User: The target is a cystatin domain-containing protein from Echinacea.

Target sequence: MAQEQQKVSEQMKQKESPVCGGWTETSLVSGLPAEEVKKLQGLLDQVREPAQVQAKRTFAALEPLEFATQVVAGLNYRIKAHLGDGCHALFVIYKPISGETVTLSSFVEEKTTQAPTK

Starting binder: SKLAEAELKALAKKFGYSPNFVEDIKALKKMSKKDREEYKAELKEILKFPYSLKQVKKNVKNLMKHIKKMSPELRQVMLEALGMMVEAIQEMQ

Predicted structure:
């Protein structure tokens, strides 16, 4: 099937929505009930090891600061976390629609650039 | 394979999805009733987060607009996901 089955012309009458699987607005974790903070922390804890492998170091902390969610067919979380020592990273964590194990889809450290002091 | 990989990848890109969208679509074809209930339970937990109910309602609306343009096999699979999202929304209200 060639492909772009979603034909642009298909929305011929209405305004077209550009995204079918939109993310929420980003929220601050500091405003959440403790139960919800624990859920976000649990997600980060489950992907800590693969993130540390990618970063080639151990994080001094792993504290969620901001997050957004995306729900269409699976569950995705986008979490900005503090790794300790003033370092931050953006995690994208995937929860399959079936099954319990989450995976790390993306880990990107924010570039503050390296202070070269060792 | 039947759900052509190219169609799935194009759809994932249009939806702004991670590369894992293909895995989700394949899993939808195999969901048991138990899997369905587990997914709905997780959706309801997510719907408690700020902005989540509003955004998921918007995603359902947008998905409904595109579903009739999908190939028949993909449409059937996406209706399953849509149904679970709608059920979770209704159960929260």
């Amino acid at each position: 099937m060639a492909q772009e089955q979603q034909k642009v012309s298909e929305q011929m009458k209405q305004k077209e929505s550009p995204v079918c699987g939109g993310w929420t607005e980003t929220s601050l974790v500091s405003g959440l009930p403790a139960e919800e903070v624990k859920k976000l922390q649990g997600l980060l804890d489950q992907v800590r090891e693969p993130a540390q492998v990618q970063a080639k170091r151990t994080f001094a902390a792993l504290e969620p600061l901001e997050f957004a969610t995306q729900v269409v067919a699976g569950l995705n979380y986008r979490i900005k976390a503090h790794l300790g020592d003033g370092c931050h990273a953006l995690f994208v964590i995937y929860k399959p629609i079936s099954g319990e194990t989450v995976t790390l889809s993306s880990f990107v450290e924010e570039k503050t650039t390296q202070a070269p002091t060792k | 394979s039947k759900l052509a990989e190219a169609e799935l990848k194009a759809l994932a890109k249009k939806f702004g999805y991670s590369p894992n969208f293909v895995e989700d679509i394949k899993a939808l074809k195999k969901m048991s009733k138990k899997d369905r209930e587990e997914y709905k339970a997780e959706l309801k937990e997510i719907l408690k987060f700020p902005y989540s109910l509003k955004q998921v309602k918007k995603n359902v609306k947008n998905l409904m607009k595109h579903i009739k343009k999908m190939s028949p096999e993909l449409r059937q699979v996406m209706l399953e996901a849509l149904g679970m999202m709608v059920e979770a929304i209704q159960e929260m209200q």

Advisor: All structures and outcomes here come from a model's prediction and assessment of the interface, not from measurement.

User: What happens with binder edits Ala10 to Gln in helix 1 and Tyr17 to Arg in the following loop? Ala10 has no lasting contact, while Tyr17 rests against target Gln70 and Val72.

Advisor: The variant ranks far lower than the start, and the model cannot place it reliably. Arginine may cover the nonpolar valine less well than an aromatic ring does.

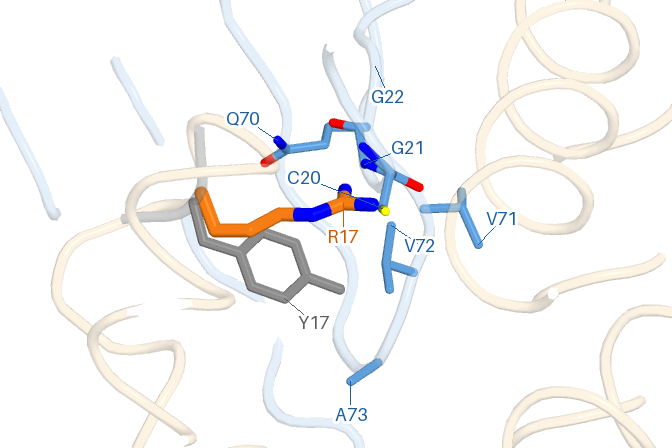
Tyr17 to Arg overlaid on the earlier pose near target Gln70 and Val72, with the old side chain gray, the new orange and target residues blue. In every panel, a dashed line is a polar contact in that particular model; the discussion ignores those that don't recur across predictions.

User: What about Tyr39 to Trp in helix 3 with Lys65 to Thr in helix 4? Only Tyr39 has steady contacts, with target Leu75 and Ile97.

Advisor: The pair is predicted to be very damaging. No clear binding arrangement emerges, perhaps because the larger ring does not fit beside these hydrophobic residues.

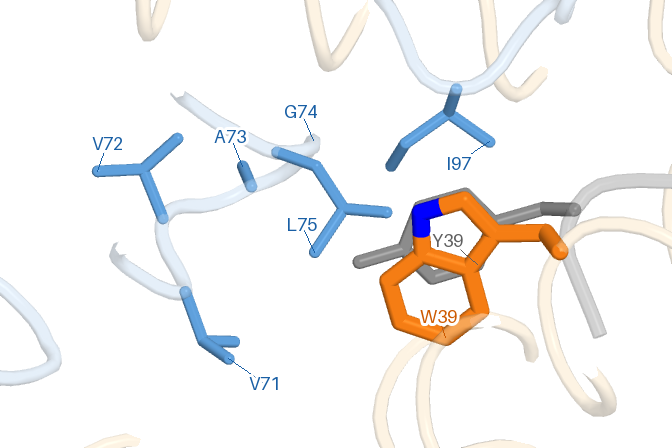
Tyr39 to Trp beside target Leu75 and Ile97.

User: And Asp24 to Ser in helix 2 with Asn59 to Gln in helix 4? Asp24 touches target Ala73, Tyr94 and Ile97, hydrogen-bonding to Tyr94 and the Gly74 backbone. Asn59 touches target Gly21 and hydrogen-bonds to the Gly22 and Val71 backbones.

Advisor: This ranks much worse, with no dependable pose. Hydrogen bonds need precise distances, so shortening one side chain or lengthening the other could break them.

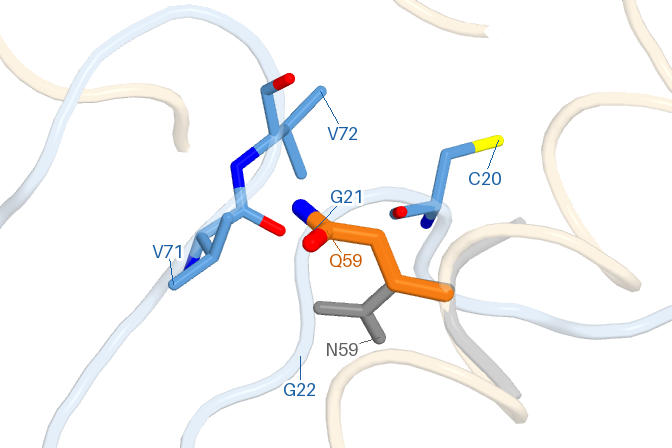
Asn59 to Gln overlaid on the earlier pose near target Gly22 and Val71.

User: Suppose Asn59 to Leu comes with Asn20 to Leu in helix 2? Asn20 lies against target Tyr94 and hydrogen-bonds to Ser105.

Advisor: By the model, binding is far less likely, and the placement is uncertain. Leucine is close to asparagine in size, so the loss of side-chain hydrogen bonding is a plausible cause.

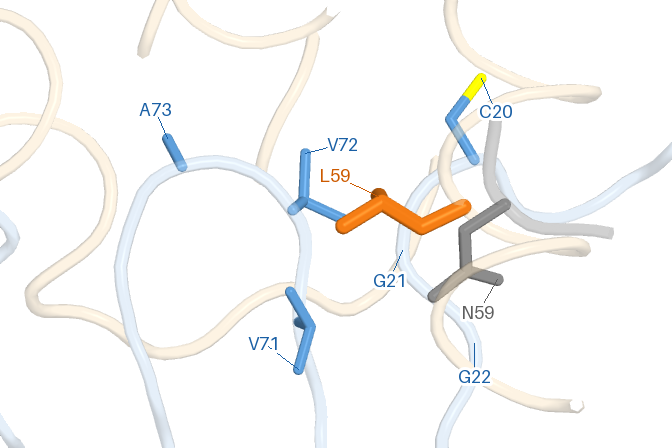
Asn59 to Leu overlaid on the earlier pose near target Gly22 and Val71.

User: How do Tyr39 to Leu, Phe49 to Val and Val56 to Trp fare? Loop residue Phe49 sits among target Glu36, Lys39, Leu40, Phe67 and Thr69, while Val56 in helix 4 meets target Val71.

Advisor: They are computed to be highly unfavorable and give no convincing complex. The smaller side chains may leave gaps, or tryptophan may crowd the target's strand.

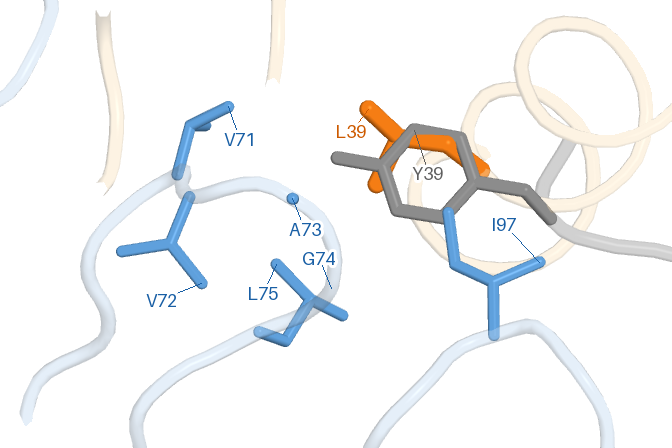
Tyr39 to Leu beside target Leu75 and Ile97.

User: What of Tyr17 to Asp with Glu7 to Met, at a helix 1 position without steady contact?

Advisor: The variant ranks far lower and has no reliable pose, so the start remains the current lead. Like arginine, aspartate puts a charge where a ring covers target Val72, which is probably costly.

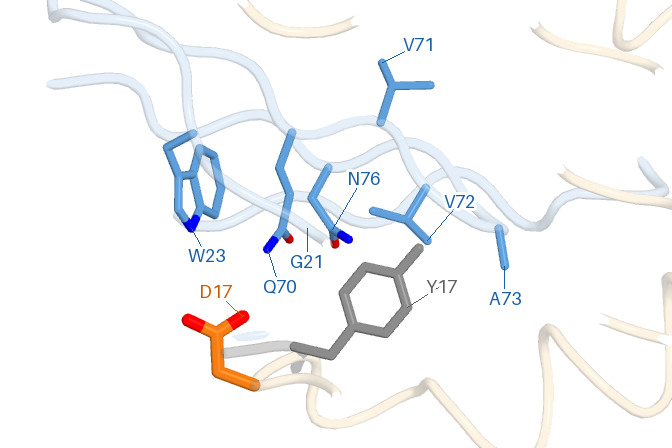
Tyr17 to Asp overlaid on the earlier pose near target Gln70 and Val72.

User: How about Asn20 to His, plus Ser52 to Ala and Lys61 to Arg in helix 4? Ser52 grazes target Thr24 and Thr69, and Lys61 has no regular partner.

Advisor: This ranks higher and becomes the current lead, carrying all three edits forward. His20 keeps the contact with target Tyr94 and the hydrogen bond to Ser105, Ala52 still only grazes, and Arg61 stays unengaged. Elsewhere, binder Phe15 gains a backbone hydrogen bond with target Cys20, and binder Asp35 meets target Ser98. Histidine's polar ring may suit both its partners, but its contribution is not isolated.

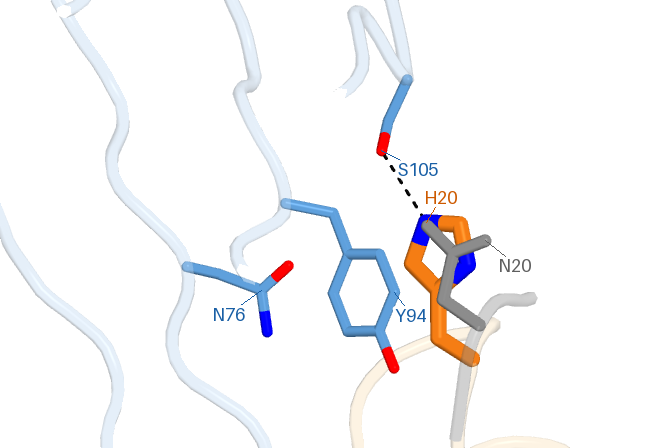
Asn20 to His beside target Tyr94 and Ser105.

User: What follows from Lys14 to Arg, Tyr17 to Trp and Asn59 to Glu? Lys14 in helix 1 has no steady contact. Tyr17 now touches target Cys20 and Val72, and Asn59 also reaches Cys20.

Advisor: The combination ranks much worse than the current lead. Arg14 stays unengaged, and Trp17 meets target Gly21 and Val72. Glu59 hydrogen-bonds to the target backbone at Gly21 and Gly22 but not Val71, while binder Phe15 and His66 lose target Cys20. Glutamate's inability to donate a hydrogen bond may contribute.

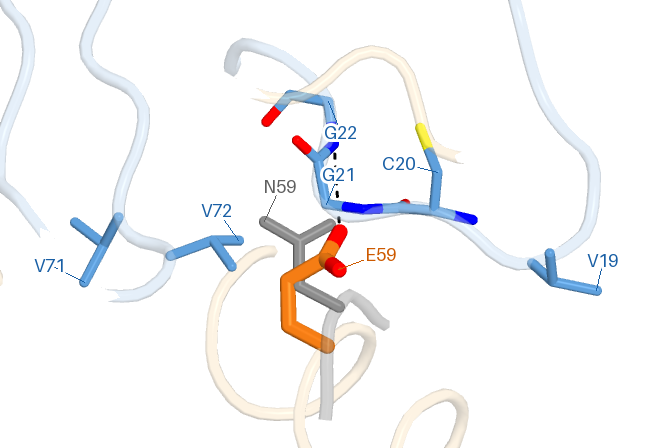
Asn59 to Glu near target Gly21, Gly22 and Val71.

User: And Gln55 to Asn in helix 4 with Met85 to Phe in helix 5? Gln55 lies along target Gly22, Trp23 and Thr24, and Met85 against target Val71 and Val72.

Advisor: They are predicted to be strongly damaging. Asn55 touches target Thr24 and hydrogen-bonds to the Gly22 and Trp23 backbones, and Phe85 keeps both valines, so local contacts do not explain it. The cost may lie elsewhere: binder Phe15 and Tyr17 lose target Cys20, and binder Asp35 loses target Ser98.

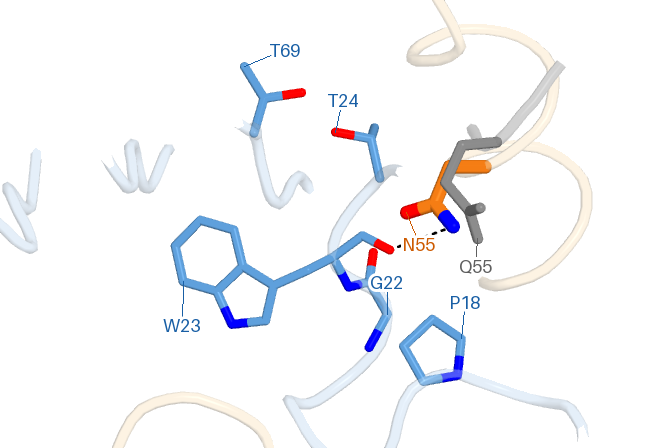
Gln55 to Asn near target Gly22, Trp23 and Thr24.

User: What about Asp24 to Glu, Ala27 to Pro and Tyr39 to Arg? Ala27 in helix 2 brushes target Ile97 and Ser98. Tyr39 now touches target Ala73, Leu75 and Ile97, hydrogen-bonding to the Ala73 backbone.

Advisor: The variant is much less likely to bind, by the model, and its pose is unresolved. Proline could distort the helix, although either other edit might disrupt the fit around target Ile97.

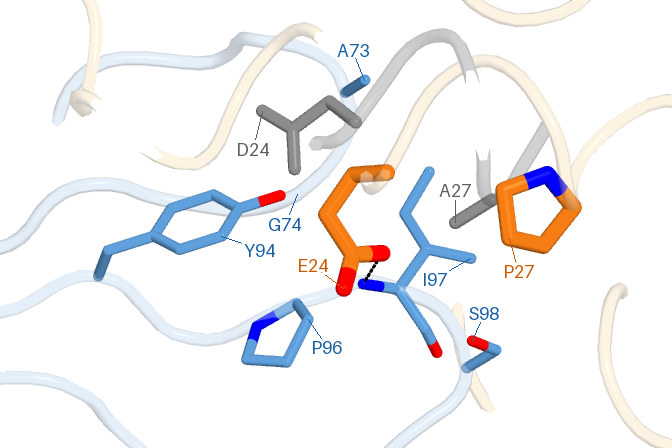
Asp24 to Glu and Ala27 to Pro near target Tyr94, Ile97 and Ser98.

User: How do Phe15 to Tyr, Ser18 to Asp and Asp35 to Tyr compare? Phe15 in helix 1 shares a backbone hydrogen bond with target Cys20, loop residue Ser18 skims target Gln70 and Asn76, and Asp35 in helix 3 meets target Ser98.

Advisor: They rank far lower, with no trustworthy placement. Tyrosine could make the same backbone bond, so the cause is unclear.

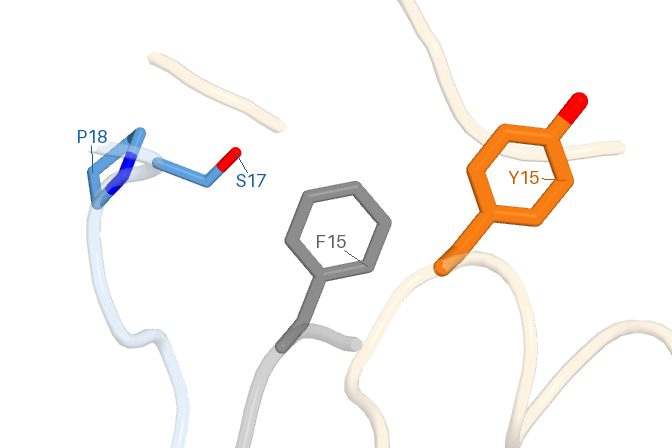
Phe15 to Tyr overlaid on the earlier pose near target Ser17 and Pro18.

User: And His20 to Tyr with Phe49 to His, at the positions contacting target Ser105 and Phe67 respectively?

Advisor: That is computed to be very unfavorable, without a settled pose. Tyrosine may be too long to keep the serine hydrogen bond, and histidine too polar for target Leu40 and Phe67.

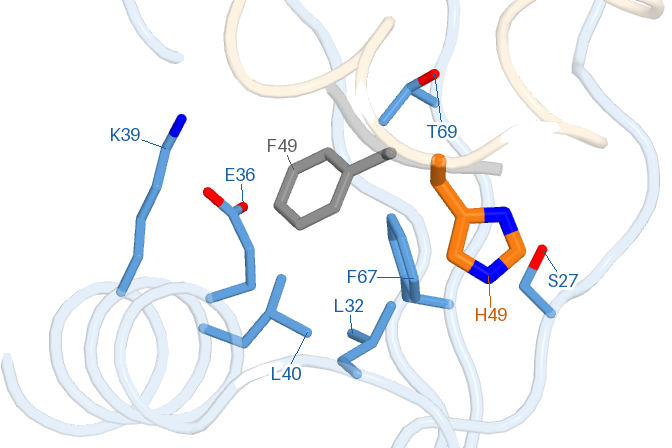
Phe49 to His near target Leu40, Phe67 and Thr69.

User: What if Ser18 to Asp comes with Leu63 to Ile? Leu63 in helix 4 lightly touches target Cys20 and Val72.

Advisor: The pair ranks far worse, and the model finds no firm arrangement. Such faint contacts explain little, though added charge or a beta-branched residue in the helix might disturb the binder's shape.

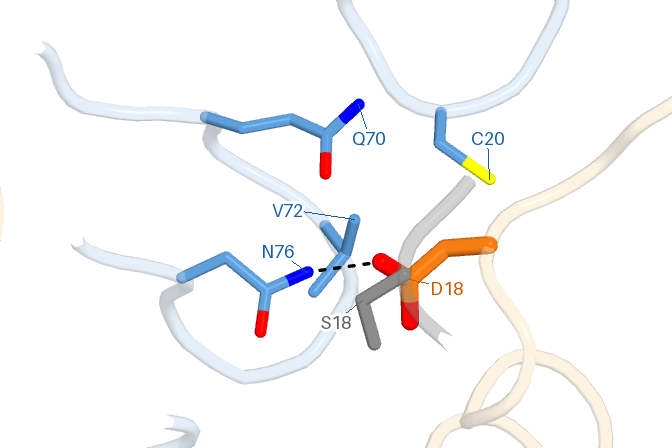
Ser18 to Asp near target Gln70 and Asn76.

User: What about Lys48 to Tyr, Asn59 to Tyr and Met85 to Trp? Lys48 in helix 3 just reaches target Glu36, while the other two contact target Val71.

Advisor: The predicted damage is large, and no reliable complex appears. Bulky rings may not fit where the binder approaches the target's backbone closely.

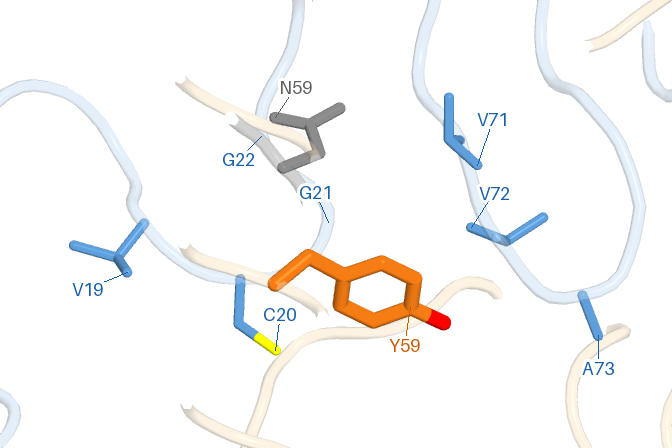
Asn59 to Tyr near target Gly22 and Val71.

User: And His20 to Met with His66 to Tyr? His66 in helix 4 rests on target Pro18 and Cys20.

Advisor: This ranks much lower, with its position on the target uncertain. Like leucine, methionine is a poor hydrogen-bond partner for target Ser105, though the tyrosine could also be responsible.

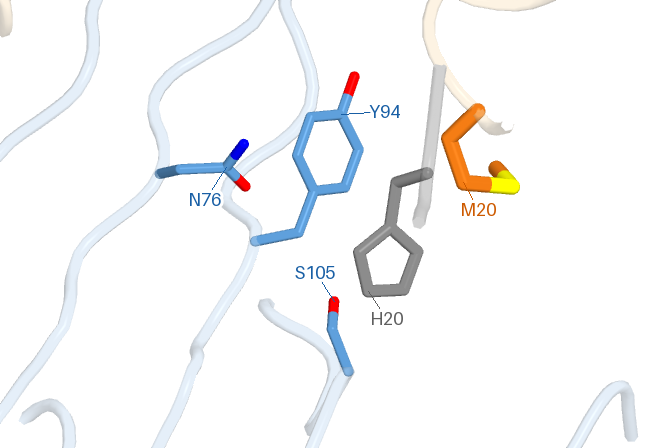
His20 to Met beside target Tyr94 and Ser105.

User: How do Ala81 to Leu and Leu82 to Ile in helix 5 fare? Ala81 grazes target Val72, and Leu82 has no lasting contact.

Advisor: The variant ranks far higher and becomes the current lead with both edits. Leu81 sits against target Ala73, while Ile82 remains unengaged. Binder Phe21 gains target Val72, binder Met31 gains target Ser98, and binder Asp24 adds a hydrogen bond to the target's Ile97 backbone. Binder Phe15, Asp35 and Tyr39 lose target Cys20, Ser98 and Leu75 respectively. Leu81 plausibly fills spare room beside the target loop, but Ile82 could help through internal packing.

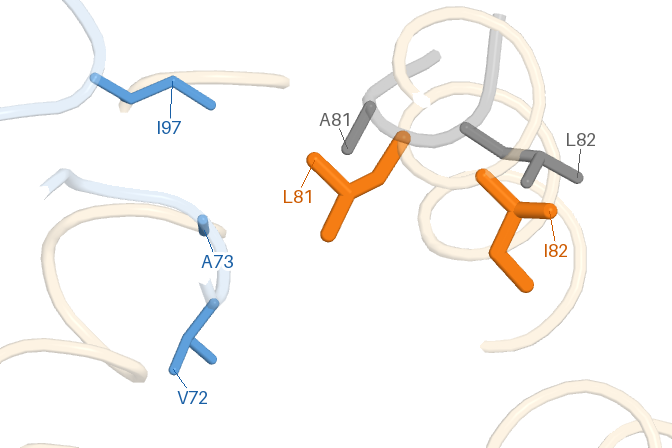
Ala81 to Leu and Leu82 to Ile with target Val72, Ala73 and Ile97.

User: What of Gly16 to Ile, Glu42 to Arg and Gln55 to Leu? Loop residue Gly16 skims target Val19, Gly21 and Gln70. Glu42 in helix 3 forms a salt bridge with target Lys39 and touches Leu75 and Lys95. Gln55 now meets target Thr24.

Advisor: These are computed to be strongly unfavorable. Ile16 meets target Val72, and Leu55 lies along target Gly22, Trp23 and Thr24. Arg42 hydrogen-bonds to the target's Pro96 and Ile97 backbones but loses the salt bridge and sits against Lys95, probably causing repulsion. Binder Tyr17 also loses target Val72, and binder Phe49 shifts its contacts.

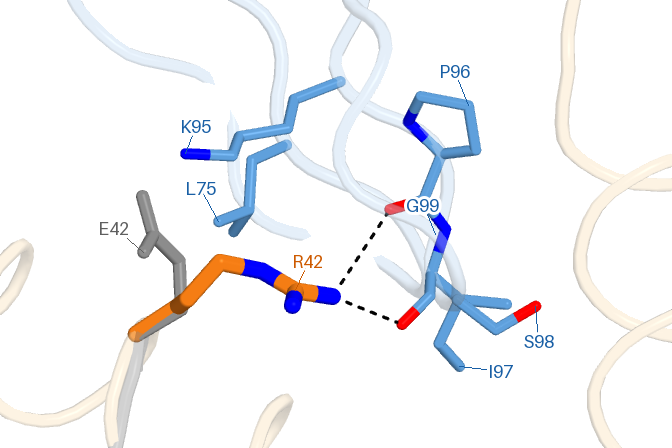
Glu42 to Arg near target Lys95, Pro96 and Ile97, with the old binder overlaid on the new pose.

User: And Lys14 to Asn, Asp24 to Phe and Ile46 to Met? Lys14 brushes target Val19, Asp24 hydrogen-bonds to target Gly74, Tyr94 and Ile97, and Ile46 in helix 3 nestles among target Thr69, Val71, Leu75 and Tyr77.

Advisor: Binding becomes far less likely, by the model, with no credible pose. Phenylalanine cannot make aspartate's hydrogen bonds, and methionine may fit the strand surface less snugly.

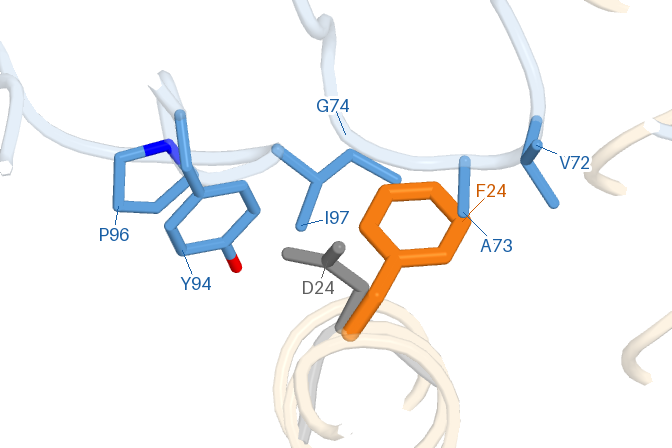
Asp24 to Phe overlaid on the earlier pose near target Gly74, Tyr94 and Ile97.

User: Which design ranks best overall?

Advisor: It carries Asn20 to His, Ser52 to Ala, Lys61 to Arg, Ala81 to Leu and Leu82 to Ile. It ranks far better than the start, with a confidently predicted interface.

Final binder: SKLAEAELKALAKKFGYSPHFVEDIKALKKMSKKDREEYKAELKEILKFPYALKQVKKNVRNLMKHIKKMSPELRQVMLELIGMMVEAIQEMQ

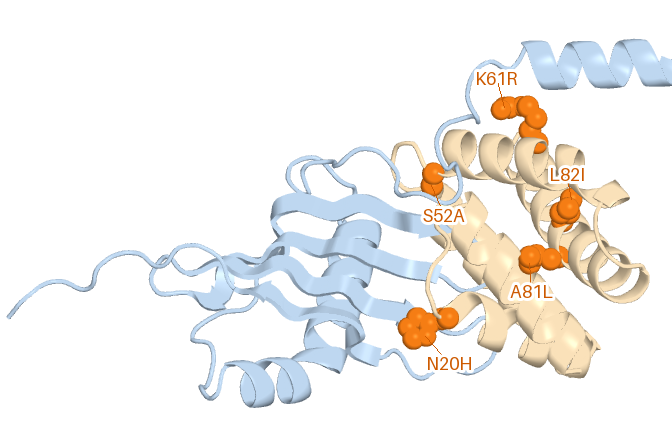
The final complex, with the target pale blue, the binder pale orange and side chains that differ from the start as orange spheres.

User: What does this target want from a binder?

Advisor: The predictions favor hydrophobic cover for target Val71, Val72 and Ala73, supplied by binder Tyr17, Phe21, Ile46, Val56, Leu81 and Met85. On either side, they favor aromatic rings: binder Tyr39 against target Ile97, and binder Phe49 against target Leu40 and Phe67.

They also favor compact polar side chains. Binder Asp24 and Asn59 hydrogen-bond to the target's backbone, and binder His20 to target Ser105. Acidic binder residues Glu42 and Glu45 pair with target Lys39.

Variants rank poorly when they put charge at binder position 17, replace Asp24, Tyr39, Phe49 or Asn59, enlarge Met85, or place arginine beside target Lys95. Because every variant combines edits, these preferences are inferences rather than isolated effects.